Student: The target is the phosphocarrier protein HPr from a Deltaproteobacteria bacterium. Its site is a mostly helical face, bordered by a strand and the C-terminal loop, and the binder is an antibody Fv.

Target sequence: MIVEETFEIVNEKGMHARAAGKVVALAKQFESEIYLIKDGNAVDAKSILEMMTLAAAKGSKVTVRAEGRDAQTAVAAIGAVIEDKFGEEA

Starting design: VH: EVQLQQSGAELVRPGASVKLSCTTSGFIFTDYYIHWVKQRPEQGLEWIGRLDAYDLSTKYDPKFQGKATITVDTSSNTAYLHLSSLTSEDTAVYYCDGLDYHLGLSYWGPGTSVTVSS VL: DIVMTQSPSSLTVTTGEKVTMTCKSSQSLLLSKSKLNGLTWYQQKPGQSPKLLIYWGSFRASGVPDRFTGSGSGTDFTLSISGVQAEDLAVYYCQNLYTSTNTFGAGTKLELK

Structure prediction before any mutation:
Amino acid sequence: MIVEETFEIVNEKGMHARAAGKVVALAKQFESEIYLIKDGNAVDAKSILEMMTLAAAKGSKVTVRAEGRDAQTAVAAIGAVIEDKFGEEA
Amino acid sequence: EVQLQQSGAELVRPGASVKLSCTTSGFIFTDYYIHWVKQRPEQGLEWIGRLDAYDLSTKYDPKFQGKATITVDTSSNTAYLHLSSLTSEDTAVYYCDGLDYHLGLSYWGPGTSVTVSS
Amino acid sequence: DIVMTQSPSSLTVTTGEKVTMTCKSSQSLLLSKSKLNGLTWYQQKPGQSPKLLIYWGSFRASGVPDRFTGSGSGTDFTLSISGVQAEDLAVYYCQNLYTSTNTFGAGTKLELK
């Protein structure tokens, strides 16, 4: 099963190292293959090195794509973290 | 192994202050909020406030403004709860909870009993 | 800020029965895009610290048995226990994690005959 959803980065600092680390840790809880896609560039959501290259600033649109039996839950969980500003106040 | 260690029981007089500690180990301190929670004898849980261990910001329930202050020593991964001007209403168990809500990870300390008596 | 209202205040049941308890928030806890809710459930057994049961309104925390189910959305949430067991004797609390003040409900006490 393939599930895709696009989210906007809404926190002031964007997808910086701490935010990327949180996404990586969460993505590793799922069996699905998971990618974040920005401007046609896809990175493995389970790789901190690849995630650090995404450079998703506030206002960026990022697509979360998952393939596997838990793909729907994975996209929802990662999307919620983005929507919740990675737990940041601003 | 994840552990939250809390300081020992306190027996104090009205009007005094106490400083309770919560020392964490076994997880990356900066990835978690540290919540402080009050529970009076045979009563429910009351949220006091939280520390974001990453940016060191704090938030409090309005009813604890002026009563409680949360501080941190990042070198020892220890959060502190300061309680001032103690009254009998402050007699309670005080818990710390290390929470990474996004990952569904929650680790509670054993609680510190504070007894305020004359 | 947010008021969290739990009902009933207590329940007395026998083992094997289904239990349902509710938590209502004064504001919506719904994340509009992801459709998850910033609502948790905790279990506190006598003499113990609380333990996380449910997060995002419906996700079971690691090690939580399948008999525990969180449901609901927006302002109305339910915790259900199918086939209550003796070790489920506890007080159950909901907590808002959606806004900046992370208020608990007053709790629902589950008692066993």

Tutor: Every structure and binding outcome here is predicted rather than measured. Numbering runs sequentially along each chain, not by an antibody scheme. Each mutant is compared with the parent, meaning the best design so far.

Student: Light-chain Leu36 rests against target Ala76 and Ala80. Tell me whether p.Leu36Met leaves binding better or worse than the parent's.

Tutor: Neither; predicted binding looks about equal, so leucine stays. Methionine covers the same two alanines, and its flexible hydrophobic chain probably does the same job.

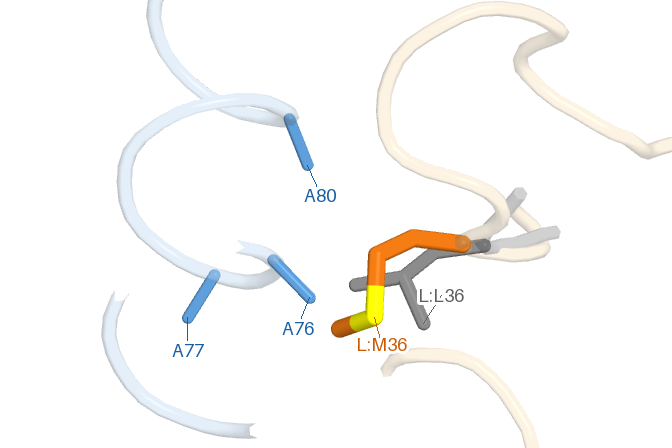
Light-chain p.Leu36Met, with the old side chain gray, the new one orange, and target Ala76, Ala77 and Ala80 blue. Here and below, any dashes link polar atoms that lie close in one sampled model; the description keeps to bonds found in a majority of the models.

Student: Heavy-chain Asp100 forms a salt bridge with target Lys22. If I drop p.Asp100Leu from the panel, would I miss a better binder?

Tutor: No, drop it; predicted binding declines. Leucine only grazes Lys22, and heavy-chain Tyr54 loses contact with target His16. The likely cost is leaving the lysine without its countercharge.

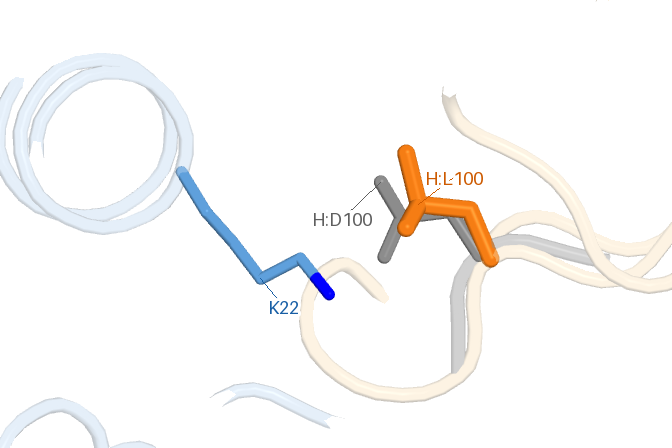
Heavy-chain p.Asp100Leu beside target Lys22.

Student: Heavy-chain Leu103 lies against target Ala25 and Leu26, and its backbone hydrogen-bonds to Gln29. Light-chain Leu36 covers target Ala76 and Ala80. Will heavy-chain p.Leu103Phe + light-chain p.Leu36Tyr let the binder engage more strongly?

Tutor: No, far less strongly in the prediction, which finds no reliable placement for the binder. The aromatic rings may be too bulky for these helix surfaces, but this mutant cannot separate the two changes.

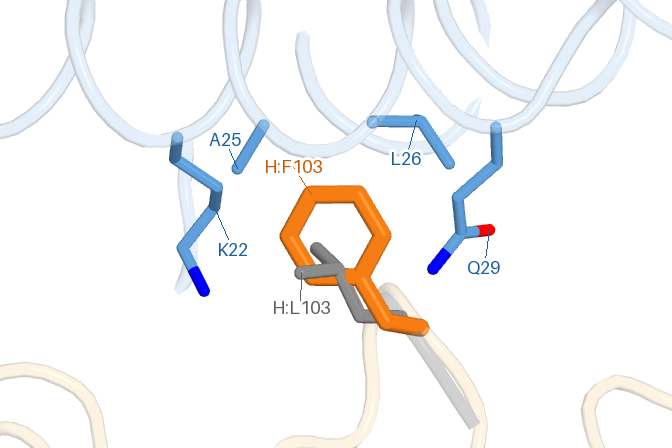
Heavy-chain p.Leu103Phe laid onto the parent's pose, with target Lys22, Ala25, Leu26 and Gln29.

Student: Light-chain Ser34 touches target Ala80 and hydrogen-bonds to Glu83 through both backbone and side chain. Is binding better or worse with p.Ser34Pro?

Tutor: Far worse, as modelled, and no trustworthy complex emerges. Proline has neither a backbone NH nor a hydroxyl, so it presumably forfeits both bonds and may distort the loop.

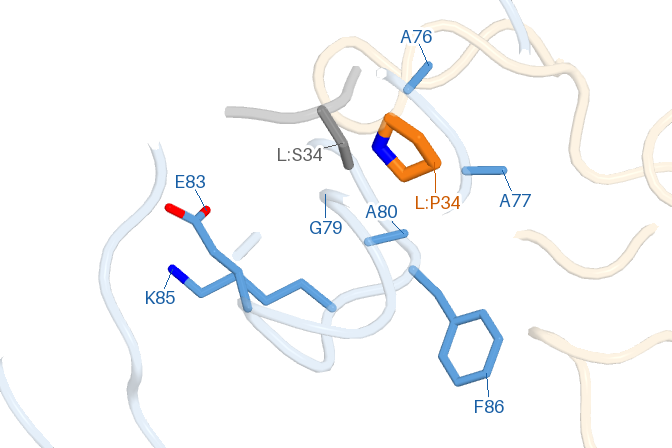
Light-chain p.Ser34Pro with target residues including Ala76, Gly79, Ala80 and Glu83.

Student: Light-chain Leu31 leans on target Ala80 and Glu83. Would skipping p.Leu31Asn mean missing a better binder?

Tutor: No, skip it; predicted binding falls sharply. The binder's position becomes too uncertain to read contacts from. A shorter, polar amide is probably a poor cover for alanine's methyl group and the glutamate's carbon chain.

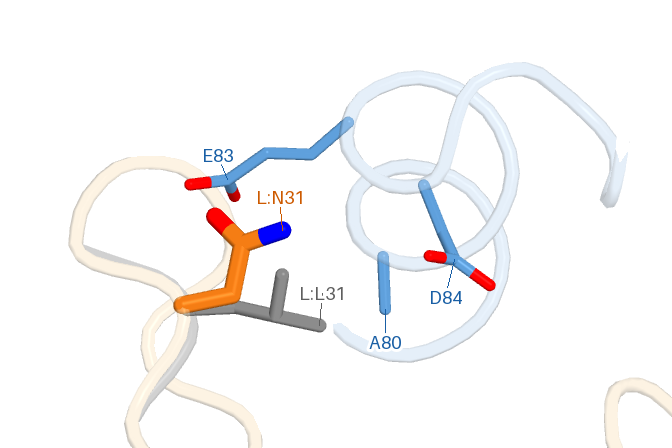
Light-chain p.Leu31Asn laid onto the parent's pose, with target Ala80, Glu83 and Asp84.

Student: Light-chain Lys33 pairs with target Glu5, lies against Phe7 and bonds to Glu83 through its backbone. Heavy-chain Leu103 meets target Ala25, Leu26 and Gln29. Will heavy-chain p.Leu103Val + light-chain p.Lys33Asn engage more strongly?

Tutor: No, it is expected to bind far less strongly. Valine keeps leucine's partners. Asparagine holds Glu83 but loses Glu5 and Phe7, while heavy-chain Tyr33 and Lys59 gain packing against target Gly87 and Glu89, respectively. Losing the lysine's reach to the strand is a plausible cause, though the smaller valine may contribute.

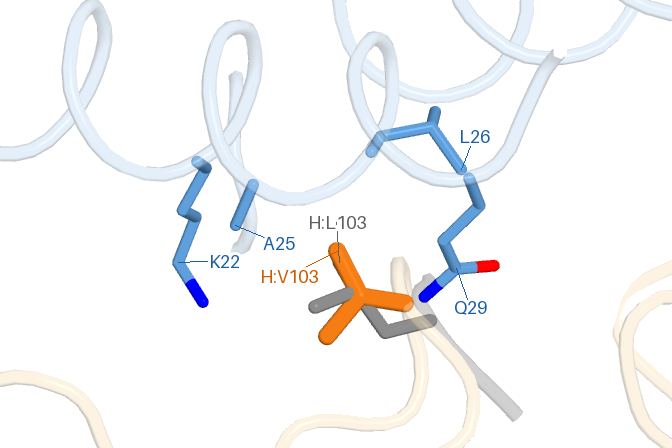
Heavy-chain p.Leu103Val with target Lys22, Ala25, Leu26 and Gln29.

Student: Back at light-chain Leu36, over target Ala76 and Ala80, does p.Leu36Ile leave binding better or worse?

Tutor: Worse, by prediction. Isoleucine touches the same alanines, so the contacts don't explain it. Since methionine is tolerated, branching next to the backbone may be what fits poorly.

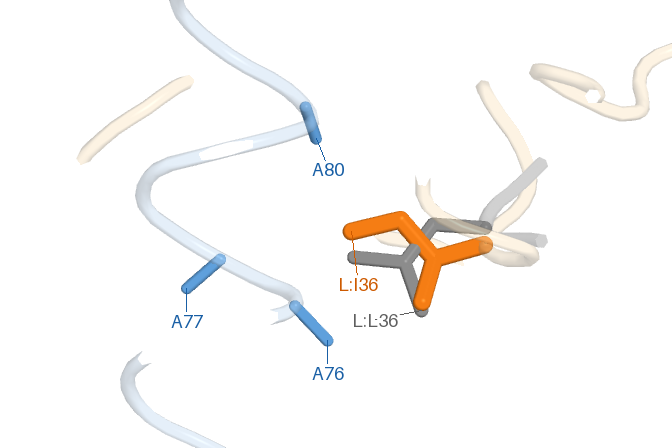
Light-chain p.Leu36Ile with target Ala76, Ala77 and Ala80.

Student: Heavy-chain Asp31 hardly reaches target Lys22, and heavy-chain Tyr54 sits against target His16 and Arg18. Would I lose a better binder by dropping p.Asp31Asn + p.Tyr54Leu?

Tutor: No, computed binding declines. Asn31 stays marginal, and Leu54 retains only Arg18. Losing an aromatic face beside the arginine could matter, as could removing a negative charge near the lysine; neither change is isolated.

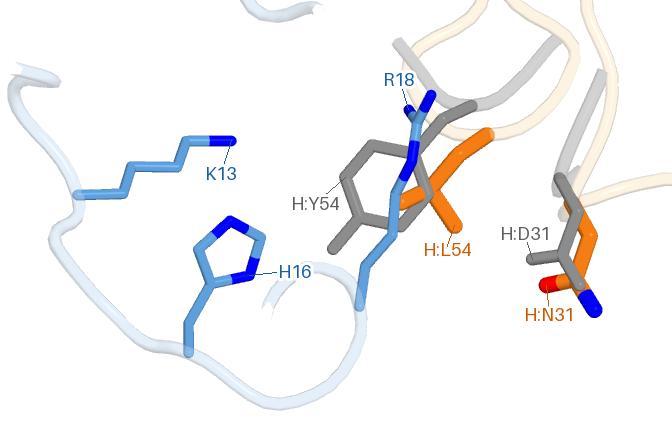
Heavy-chain p.Asp31Asn + p.Tyr54Leu with target Lys13, His16 and Arg18.

Student: Take heavy-chain Leu103 alone, next to target Ala25, Leu26 and Gln29. Will p.Leu103Tyr make the binder hold more strongly?

Tutor: No, the prediction is for much weaker binding. Tyrosine still meets Ala25 and Leu26, and adds packing against target Lys22 and a hydrogen bond to its backbone. Heavy-chain Lys59 also gains contact with target Glu89. But the bond to Gln29 disappears, suggesting that the large ring displaces the loop. New contacts need not mean a better fit.

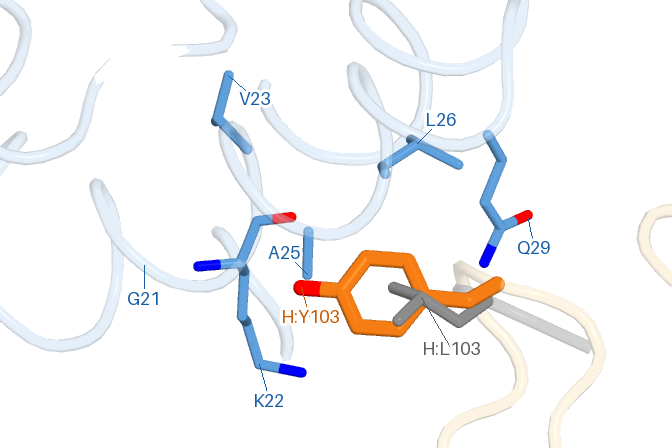
Heavy-chain p.Leu103Tyr with target residues including Lys22, Ala25, Leu26 and Gln29.

Student: The backbone of light-chain Ser32 hydrogen-bonds to target Glu83. Tell me whether p.Ser32Asn binds better or worse.

Tutor: Neither; modelled binding is about level, and the parent stays. Asparagine keeps that bond, probably because a backbone interaction depends little on this side chain.

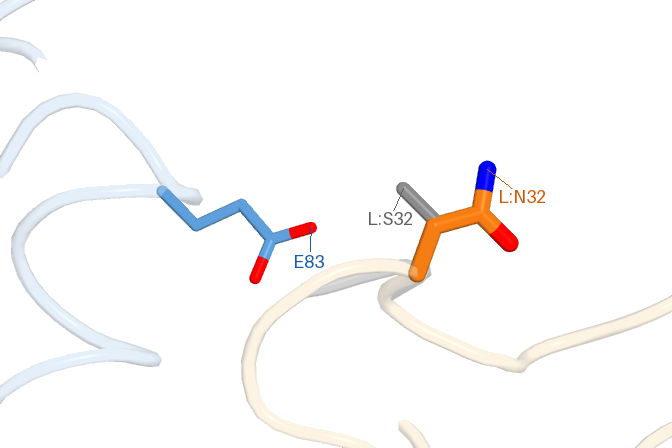
Light-chain p.Ser32Asn beside target Glu83.

Student: Heavy-chain Lys59 just brushes target Glu89. Would leaving out p.Lys59Asn cost me a better binder?

Tutor: No, it is predicted to bind about the same, so lysine remains. Asparagine is equally peripheral to Glu89, and this parent apparently has little to lose there.

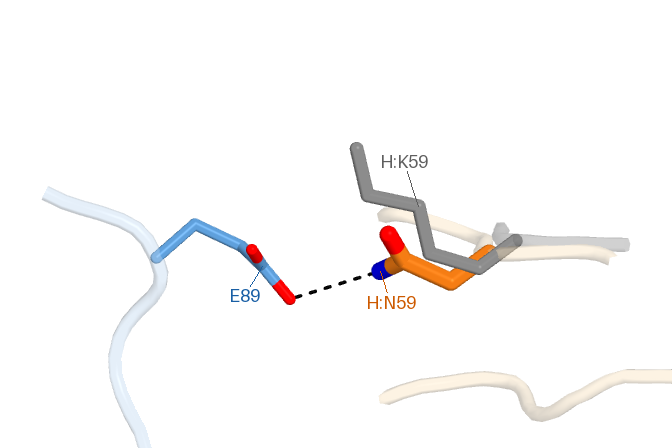
Heavy-chain p.Lys59Asn beside target Glu89.

Student: Heavy-chain Asp52 makes a salt bridge with target Arg18. Will the charge reversal p.Asp52Lys let it engage more strongly?

Tutor: No, about as strongly in the prediction, and aspartate stays. Lysine pairs with target Glu89 instead and bonds to the Gly87 backbone. Heavy-chain Tyr54 trades target His16 for Glu88, and heavy-chain Ser57 bonds to Glu89, but heavy-chain Asp55 ends up near that same negative charge. The gains and losses seem to cancel.

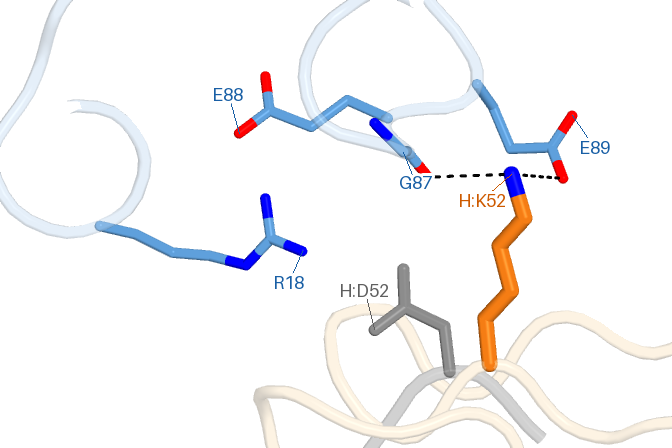
Heavy-chain p.Asp52Lys with target Arg18, Gly87, Glu88 and Glu89.

Student: Heavy-chain p.Leu103Trp replaces the leucine that meets target Ala25, Leu26 and Gln29. Is that better or worse?

Tutor: Predicted binding is far worse, with no dependable arrangement of the complex. Together with tyrosine, this suggests that the spot cannot comfortably take a large ring.

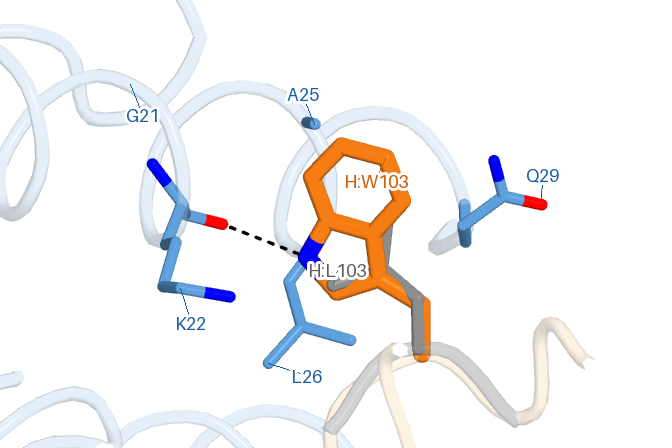
Heavy-chain p.Leu103Trp with target Gly21, Lys22, Ala25, Leu26 and Gln29.

Student: Light-chain Gly38 has no consistent contact with the target. If I drop p.Gly38Arg, would I miss a better binder?

Tutor: Yes, keep it; it is predicted to bind better and becomes the parent. Arginine forms a salt bridge with target Asp84. Its long, positive side chain likely spans a gap to an acidic patch that glycine cannot reach.

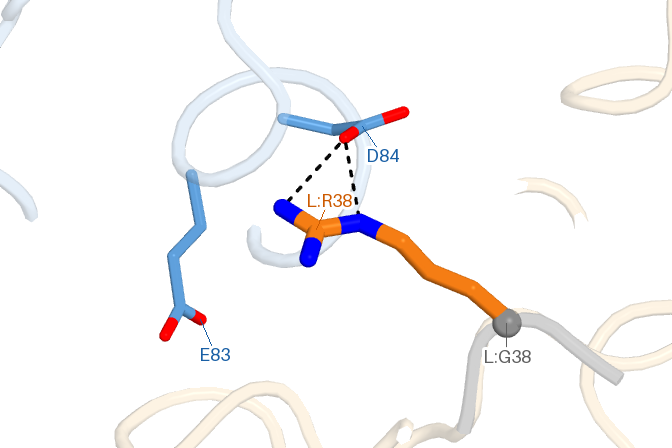
Light-chain p.Gly38Arg with target Glu83 and Asp84.

Student: In this new parent, light-chain Ser34 still touches target Ala80 and bonds to Glu83. Will p.Ser34Arg engage more strongly?

Tutor: No, far less strongly, as computed. Arginine makes salt bridges with target Glu5 and Glu83 and contacts Phe7 and Ala80. However, serine's hydrogen bonds go, light-chain Ser32 and Lys33 lose their backbone bonds to Glu83, and Lys33 leaves Phe7. As the proline mutant also suggests, the loop appears to need a small hydrogen-bond donor here to close around Glu83.

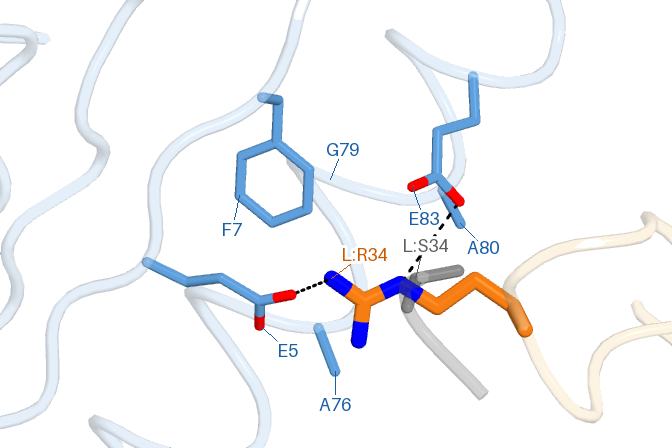
Light-chain p.Ser34Arg with target residues including Glu5, Phe7, Ala80 and Glu83.

Student: Heavy-chain Leu105 makes no lasting target contact, and light-chain Ser32 has its backbone bond to target Glu83. Does heavy-chain p.Leu105Arg + light-chain p.Ser32Glu leave binding better or worse?

Tutor: Better, by prediction, and both changes join light-chain Arg38 in the parent. Arg105 only skims target Gln29, and Glu32 keeps the backbone bond. Light-chain Lys33 and Ser34 gain packing against target Glu83 and Ala76, respectively, while heavy-chain Tyr54 loses target His16. The light-chain loop may sit more snugly, but neither change can take the credit alone.

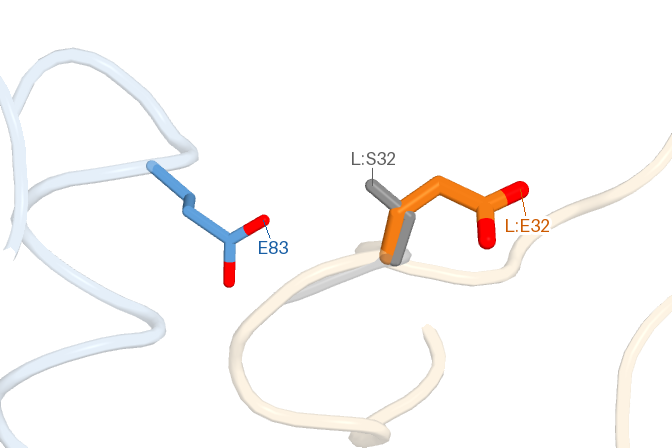
Light-chain p.Ser32Glu beside target Glu83.

Student: Light-chain Phe59 rests on target Thr73 and Ala77. Would omitting p.Phe59Leu mean missing a better binder?

Tutor: Yes, keep it; modelled binding improves, and the change is carried forward. Leucine scarcely reaches either residue, while light-chain Ser34 gains contact with target Gly79. Removing the ring may let the neighboring loop settle closer, though the contacts don't clearly explain the gain.

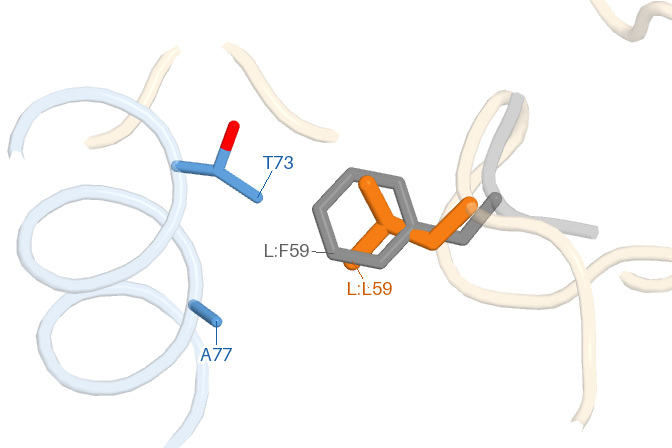
Light-chain p.Phe59Leu with target Thr73 and Ala77.

Student: Which design is best overall?

Tutor: The one with heavy-chain p.Leu105Arg and light-chain p.Ser32Glu + p.Gly38Arg + p.Phe59Leu. It is predicted to bind far better than the starting design, with a confidently modelled interface.

Final design: VH: EVQLQQSGAELVRPGASVKLSCTTSGFIFTDYYIHWVKQRPEQGLEWIGRLDAYDLSTKYDPKFQGKATITVDTSSNTAYLHLSSLTSEDTAVYYCDGLDYHLGRSYWGPGTSVTVSS VL: DIVMTQSPSSLTVTTGEKVTMTCKSSQSLLLEKSKLNRLTWYQQKPGQSPKLLIYWGSLRASGVPDRFTGSGSGTDFTLSISGVQAEDLAVYYCQNLYTSTNTFGAGTKLELK

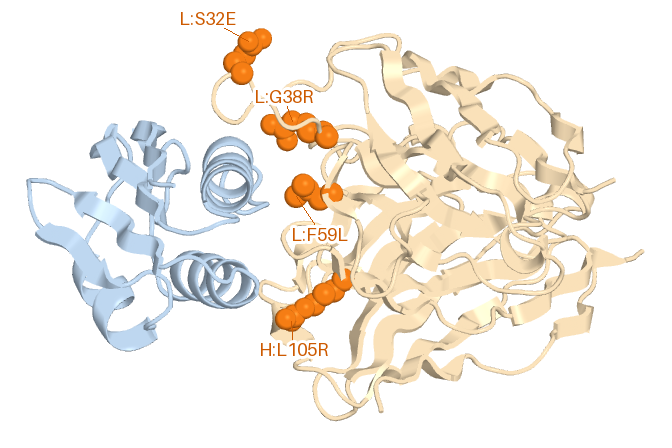
The whole final complex, with the target pale blue, the binder pale orange and the side chains that differ from the start as orange spheres.

Student: So what does this target want from a binder?

Tutor: The predictions favor a first light-chain loop wrapped around target Glu83, with backbone hydrogen bonds from positions 32 to 34. Position 32 accepts serine, asparagine or glutamate, while 34 favors small, hydrogen-bonding serine. Light-chain Leu31 and Leu36 give hydrophobic cover to the alanine-rich helix, with methionine acceptable at 36. Long, positive side chains suit the nearby acids: light-chain Lys33 reaches target Glu5, and light-chain Arg38 reaches target Asp84. At light-chain 59, leucine is favored over phenylalanine.

On the heavy-chain side, they favor acidic Asp100 opposite target Lys22 and medium-sized, aliphatic Leu103 against target Ala25 and Leu26. Heavy-chain His102 links target Lys22 and Asp84, though no mutant tests it. Heavy-chain 52 and 59 look more forgiving, and heavy-chain Arg105 is supported only together with light-chain Glu32.

They argue against large rings at heavy-chain 103, a hydrophobic replacement for heavy-chain Asp100, and heavy-chain p.Asp31Asn + p.Tyr54Leu. At light-chain positions, they disfavor asparagine at 31, isoleucine at 36, and proline or arginine at 34. An added salt bridge looks useful when it leaves the existing backbone hydrogen bonds intact.